Side-chain swaps in a minibinder against an anti-sigma factor antagonist

The binder covers a largely helical surface of an anti-sigma factor antagonist from Allokutzneria. A tryptophan and several leucines and valines make this surface substantially hydrophobic, with charged side chains and exposed backbone nearby. The structures and binding effects described here are all computational predictions, and none is an experimental result.

Target sequence: MSVDPLTVTARAEDDRWLVAFSGPVDLATRAPFTAALDRAAERGERAVVLDLTAVTFMGSTALWGLVRLHQRLREQNRDLRLVAAHDAVLLPLRVTGLDAEFAVTAP

Starting binder sequence: SEEEERKKNVRELAKEFRDSASRREIEQAISLFDFLLERAKKNVDFDDPKSVKAYLRIKREMSEVKRALLKILDEMSNQ

Predicted structure:
């Protein structure tokens, strides 16, 4: 059984750092996910926008990473927004109650 | 195998914590996993198979990572 890759693209747009993910975010793909979140935290834009619309699975380490990023950005007076539409992301967020903690918008 | 790869990934994540995290940071990670798992127990919709699948996956992964982190804390206490 092969592990599907996680692909990451990022760009600055106005005062936002936009990061788009495609593929699963799980234990096997945690390294590129974590690196992308760390890079976003090291940026200076007022808002970080994570486009999760092409994410096919979101595991516990992804949820932990998102909580930590949110805390870091809040300490920096910066905003975090998640763009999501599919159950692969929305169900883990709802089940953990994190949908009430994050700004989650449809694309 | 998929299970062997998952166990390897859990060990590698635990090693990352041991190599770069303080006892307090490991305790904070465990506390966050406990908090999220407890909320997931309350929020899961057992009448919705997709909700159950998401819950069981989260439960398995968080439990495996938490168990590995607790072992690290125990090792720290014995040194």
């Amino acid at each position: 059984m092969s592990v599907d890759p996680l692909t990451v693209t990022a760009r600055a747009e106005d005062d936002r750092w936009l990061v788009a993910f495609s593929g699963p975010v799980d234990l096997a793909t945690r390294a590129p996910f974590t690196a992308a979140l760390d890079r976003a935290a090291e940026r200076g834009e007022r808002a970080v926008v994570l486009d999760l619309t092409a994410v096919t699975f979101m595991g516990s380490t992804a949820l932990w990473g998102l909580v930590r990023l949110h805390q870091r950005l809040r300490e920096q007076n910066r905003d975090l927004r998640l763009v999501a539409a599919h159950d692969a992301v929305l169900l883990p967020l709802r089940v953990t109650g994190l949908d009430a903690e994050f700004a989650v918008t449809a694309p | 195998s998929e299970e062997e790869e998952r166990k390897k990934n859990v060990r590698e994540l635990a090693k990352e914590f041991r190599d770069s995290a303080s006892r307090r940071e490991i305790e904070q990670a465990i506390s966050l996993f406990d908090f999220l798992l407890e909320r997931a127990k309350k929020n899961v919709d057992f009448d919705d198979p997709k909700s159950v699948k998401a819950y069981l996956r989260i439960k398995r992964e968080m439990s495996e990572v938490k168990r590995a982190l607790l072992k690290i804390l125990d090792e720290m206490s014995n040194q």

The 79-residue binder uses three helices. The first meets target Leu27 and Arg30, the second runs from target Trp64 to the stretch around Val95, and the third reaches target Phe57, Ser60 and Leu91. Every swap is made in the binder, and each design is built on and compared with the current lead, initially the starting sequence.

The first design, Ala54→Leu, is predicted to bind worse. In the third helix, the alanine only grazes target Leu91, whereas leucine rests against both Leu91 and Pro92. Meanwhile, binder Ile58 loses its contact with Pro92, suggesting that the larger side chain displaces a neighbor. The alanine stays.

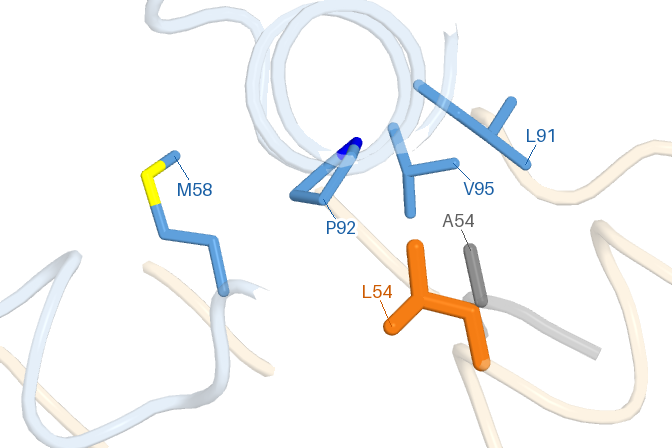
Ala54→Leu near target Leu91 and Pro92, with the old side chain in gray, the new one in orange and target residues in blue. Each close-up shows one of several predicted models, with close polar atoms joined by dashes; some don't hold up in repeat predictions, and the text doesn't count them.

Leu69→Phe leaves predicted binding about the same. Neither side chain at this third-helix position makes lasting contact with the target, so the ring adds nothing evident to the interface. The lead is unchanged.

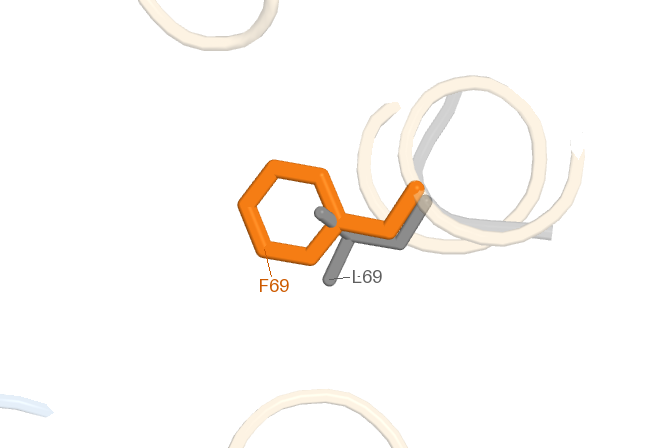
Leu69→Phe, with no target residue close enough to be drawn.

With Asn43→His, the calculation shows no clear preference. This second-helix asparagine touches target Val95 and hydrogen-bonds to the backbone of Arg94 and Val95. Histidine gives up those bonds and lies along Val95, Thr96 and Gly97. Elsewhere, binder Leu36 gains contacts while binder Lys50 loses its salt bridge to target Asp87. Gains and losses may cancel, and the swap is not kept.

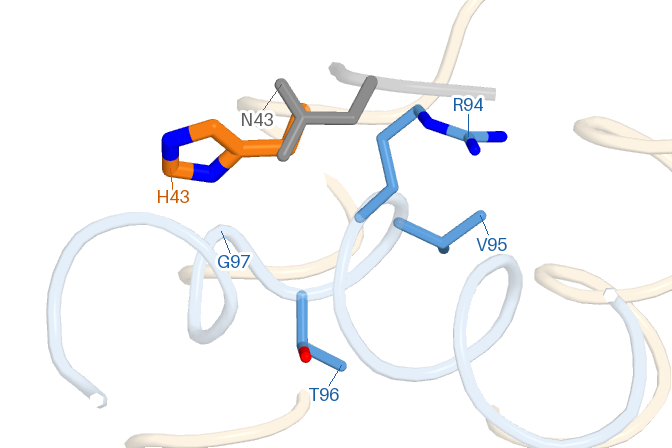
Asn43→His beside target Arg94, Val95, Thr96 and Gly97.

Pairing Glu5→Gln with Asn9→Asp in the first helix also makes little predicted difference. Position 5 stays clear of the target, while Asp9 keeps the asparagine's contact with target Leu27 and adds Ala28. The similar shapes may explain the tolerance, and the starting design remains the lead.

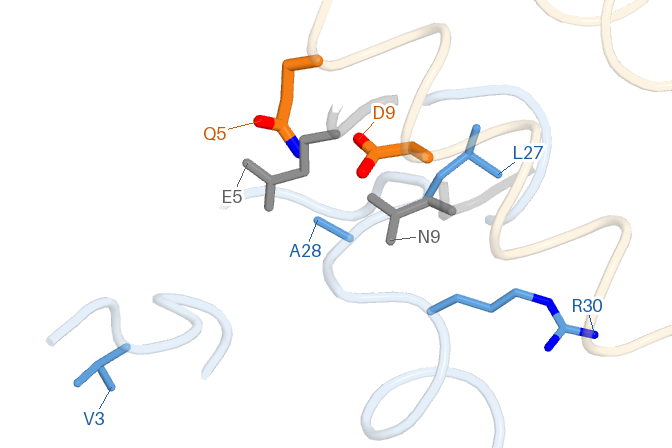
Glu5→Gln and Asn9→Asp with target Val3, Leu27, Ala28 and Arg30.

Together, Leu13→Ala and Leu36→Ile are predicted to destabilize the complex severely. In the lead, binder Leu13 leans on target Arg30 and binder Leu36 meets target Leu98. The new design cannot be placed reliably on the target, so its contacts are unknown. Alanine removes hydrophobic bulk and isoleucine moves a branch closer to the backbone; either could be responsible. Both leucines stay.

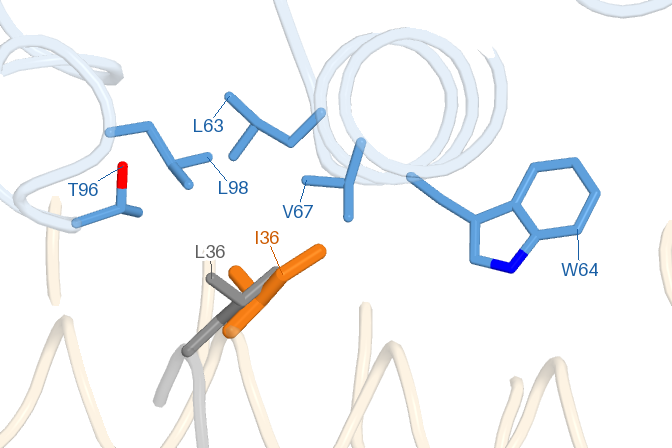
Leu36→Ile among target Leu63, Trp64, Val67, Thr96 and Leu98.

Glu5→Arg is neither favored nor disfavored by the calculation. The long arginine reaches target Val3, where glutamate had no regular partner. This peripheral contact appears to be worth little, and the lead stands.

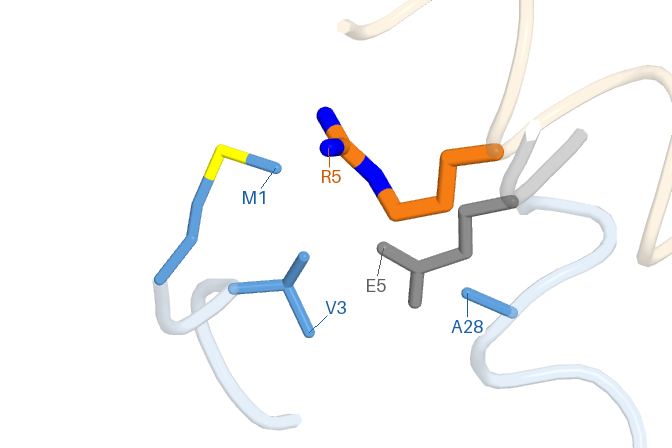
Glu5→Arg near target Met1, Val3 and Ala28.

Arg57→Pro and Met62→Phe, combined in the third helix, leave predicted binding essentially unchanged. Proline retains the arginine's contact with target Phe57, and phenylalanine sits against target Ser60 as methionine did. Proline often disrupts helices, but no net cost shows here. Neither swap is carried forward.

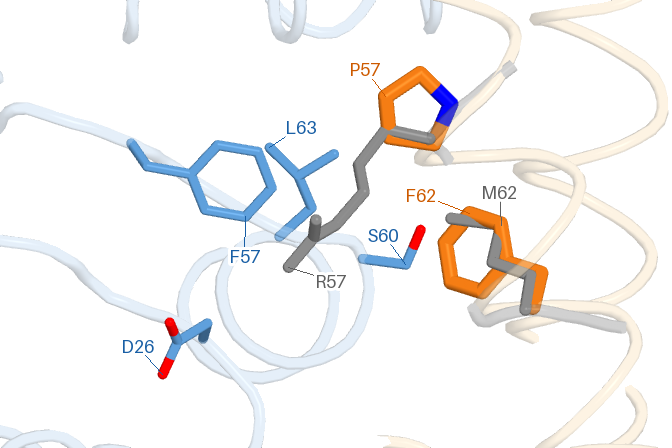
Arg57→Pro and Met62→Phe with target Asp26, Phe57, Ser60 and Leu63.

For Leu32→Tyr with Asn43→His, predicted binding is much weaker. Binder Leu32, in the second helix, nestles against target Trp64 and Val67, and tyrosine extends to Arg68 as well. His43 touches target Val95 and Gly97 without the asparagine's backbone bonds. Because the histidine alone was neutral on this same lead, tyrosine is the likelier cause, perhaps too bulky for the site. The pair is dropped.

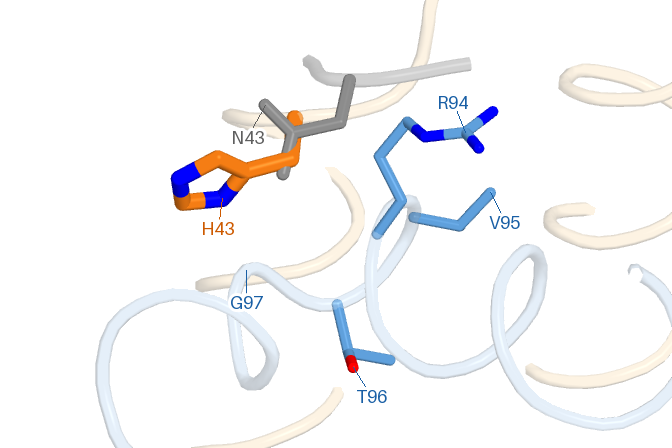
Asn43→His with target Arg94, Val95, Thr96 and Gly97.

The next design combines Glu5→Asp and Phe33→Tyr, and is predicted to bind about as well as the lead. Asp5 stays off the target. In the second helix, Tyr33 preserves the ring contact with target Trp64, although binder Asn43 loses its hydrogen bond to Val95. The added hydroxyl brings no apparent benefit, and the lead stays as it is.

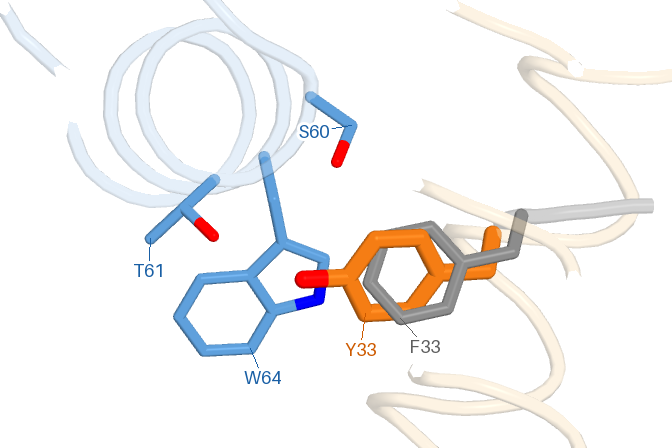
Phe33→Tyr near target Ser60, Thr61 and Trp64.

Leu32→Ile is predicted to strengthen binding. Isoleucine keeps the contacts with target Trp64 and Val67 and adds Arg68. A turn along the helix, binder Leu36 gains target Leu63, Val67 and Thr96, while the salt bridge from binder Lys50 to target Asp87 disappears. Tyrosine also reached Arg68, so that contact alone is an unlikely explanation. More plausibly, the compact branched side chain lets the helix settle onto the hydrophobic patch. This design becomes the current lead.

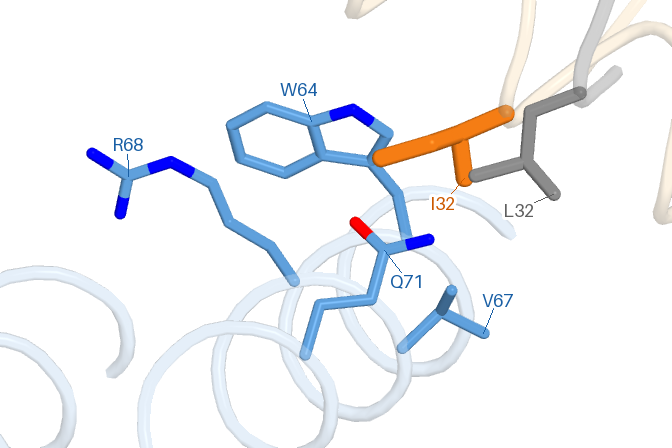
Leu32→Ile against target Trp64, Val67, Arg68 and Gln71.

Adding Asn43→His and Leu70→Ile is favored by the calculation. In this lead, Asn43 merely touches target Val95, so histidine spreads across Val95, Thr96 and Gly97 with no backbone bonds to forfeit. Position 70, in the third helix, stays off the target. Binder Phe35 gains target Val67, and binder Leu36 and the Ala29 backbone engage target Trp64. Binder Phe17 leaves Trp64, and binder Glu12 loses a salt bridge to target Arg30. Neither swap is tested alone on this lead, so they share the credit, and both enter the new lead.

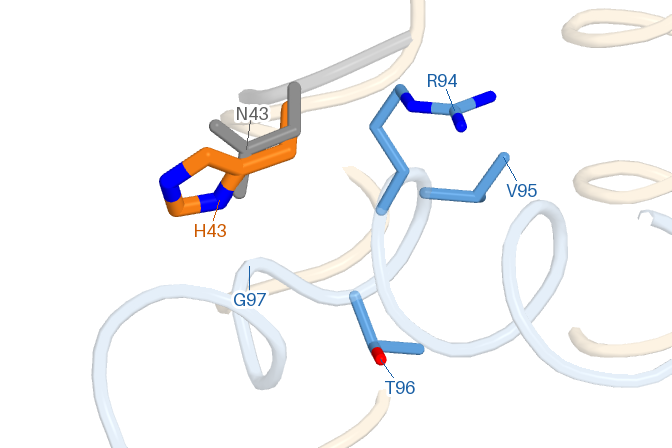
Asn43→His alongside target Arg94, Val95, Thr96 and Gly97.

Phe33→Leu has little effect on predicted binding. Leucine still meets target Trp64, which suggests that this contact does not require an aromatic ring. Binder Arg57 loses a hydrogen bond to the backbone of target Met58 at no clear cost. The lead keeps phenylalanine.

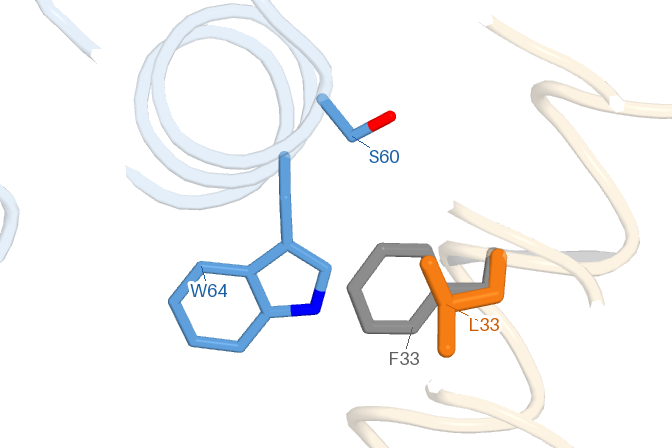
Phe33→Leu near target Ser60 and Trp64.

Ile58→Val is predicted to weaken binding sharply. From the third helix, the isoleucine presses against target Leu63 and Val95, whereas valine, a carbon shorter, only brushes them and Thr96. Hydrogen bonds from binder Ala29 and Arg57 vanish too. The returning Lys50 salt bridge and a contact between binder Ala54 and target Val95 do not compensate. Valine probably leaves a hydrophobic space underfilled, and isoleucine is retained.

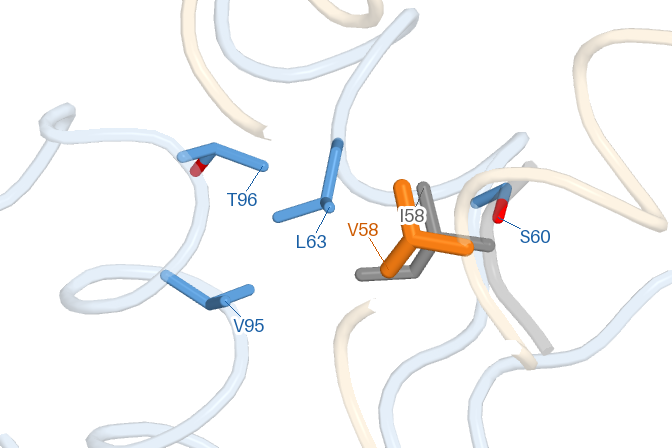
Ile58→Val among target Ser60, Leu63, Val95 and Thr96.

Reversing a charge with Lys50→Glu leaves the predicted stability of the complex much as it was. Both side chains only skim target Leu91 from the third helix, and the lysine has no salt bridge to lose in this lead. The swap is set aside.

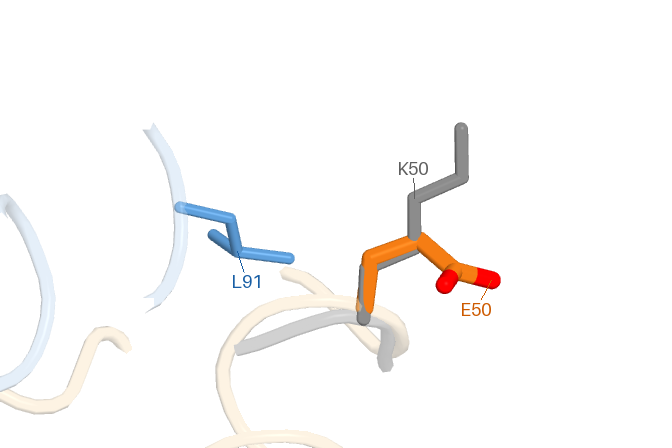
Lys50→Glu near target Leu91.

Arg39→Asn with Glu61→Asp is likewise predicted to bind about the same. Binder Arg39, in the second helix, hydrogen-bonds to the backbone of target Thr96 and Gly97 and forms a salt bridge with Glu101; asparagine keeps only Thr96. Binder Glu61, in the third helix, hydrogen-bonds to target Ser60, which aspartate scarcely reaches. New contacts from binder Phe17 and Ile58 may offset these losses, or exposed polar bonds may gain little over bonding with water. The lead is unchanged.

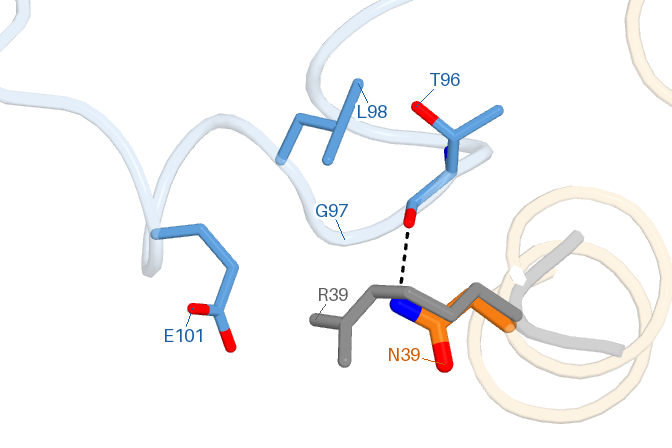
Arg39→Asn beside target Thr96, Gly97, Leu98 and Glu101.

Val65→Ile is predicted to stabilize the complex. This third-helix valine lightly touches target Leu27, and isoleucine extends that light contact to Ser60 and Thr61. The extra carbon may fill a small gap, but such faint contacts do not fully explain the gain, especially as binder Ala29 and Arg57 lose their hydrogen bonds. The design takes over as the current lead.

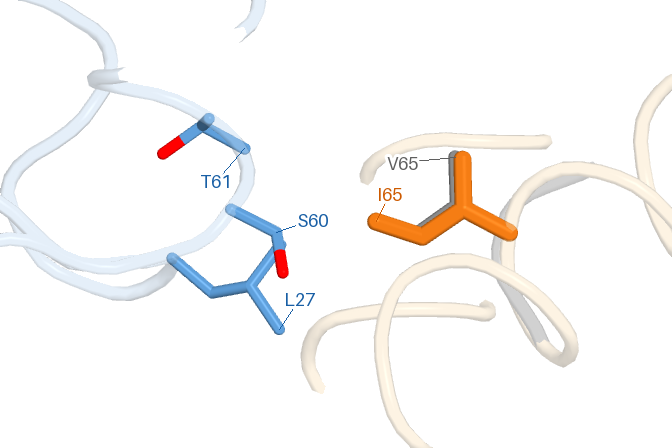
Val65→Ile near target Leu27, Ser60 and Thr61.

When His43→Asn is combined with Ile58→Val, predicted binding is weaker. Position 43 shifts from target Gly97 to Val95, and position 58 trades firm contact with target Leu63 for glancing ones. Binder Phe35 and Leu36 lose target Val67 and Trp64, respectively. The decline fits the earlier valine result, though it is smaller and the asparagine's part cannot be separated. Neither swap is kept.

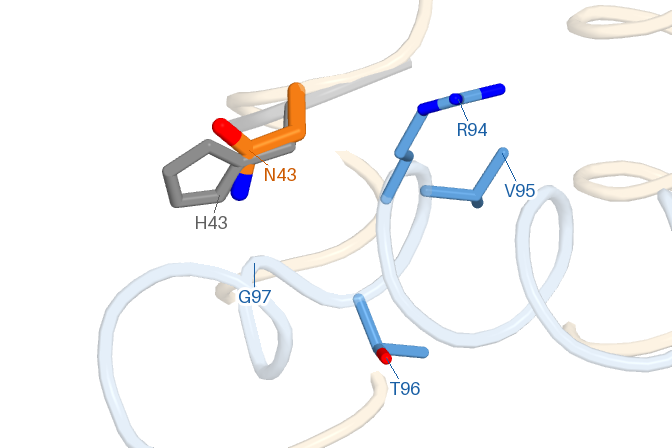
His43→Asn with target Arg94, Val95, Thr96 and Gly97.

Ala29→Ser produces no clear change in predicted binding. In the second helix, serine keeps the alanine's contact with target Trp64 and adds a hydrogen bond to it, but binder Leu36 loses touch with that tryptophan. The effects may balance, and alanine stays.

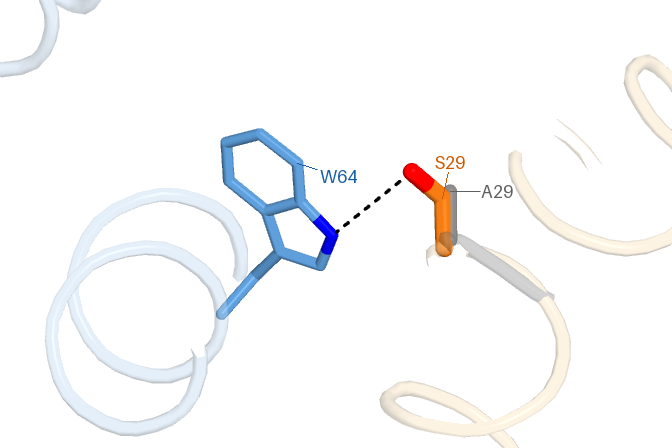
Ala29→Ser beside target Trp64.

The best design overall carries Leu32→Ile, Asn43→His, Val65→Ile and Leu70→Ile. It is predicted to bind far better than the starting design, and its interface is modelled with confidence.

Final binder sequence: SEEEERKKNVRELAKEFRDSASRREIEQAISIFDFLLERAKKHVDFDDPKSVKAYLRIKREMSEIKRALIKILDEMSNQ

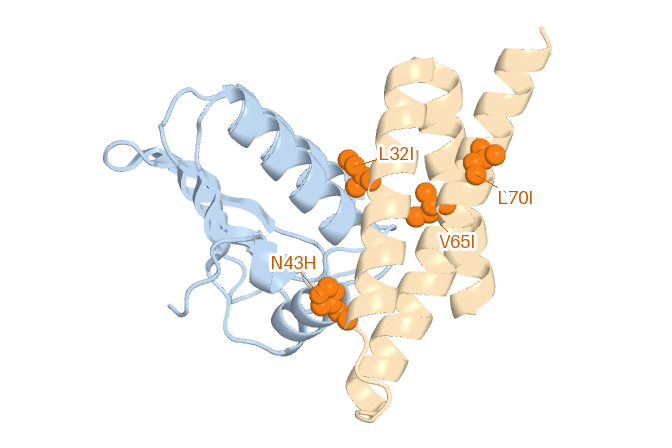
The final complex, with the target in pale blue, the binder in pale orange and side chains that differ from the start as orange spheres.

For this target, the predictions favor closely fitted hydrophobic side chains over Leu63, Trp64 and Val67. Binder positions 32, 36 and 58 appear to carry this core, with isoleucine at 32 and 58 and leucine at 36, supported by Ala29, Phe35 and an aromatic or leucine side chain at 33. Isoleucine is also preferred at 65, while histidine at 43 and isoleucine at 70 are favored as a pair. Around the core, binder Glu16, Arg39 and Glu61 meet target Arg30, Glu101 and Ser60, although shortening the latter two binder residues together is tolerated, and charge matters little at binder positions 5 and 50. The calculations argue against leucine at 54, valine at 58, probably tyrosine at 32, and alanine at 13 combined with isoleucine at 36.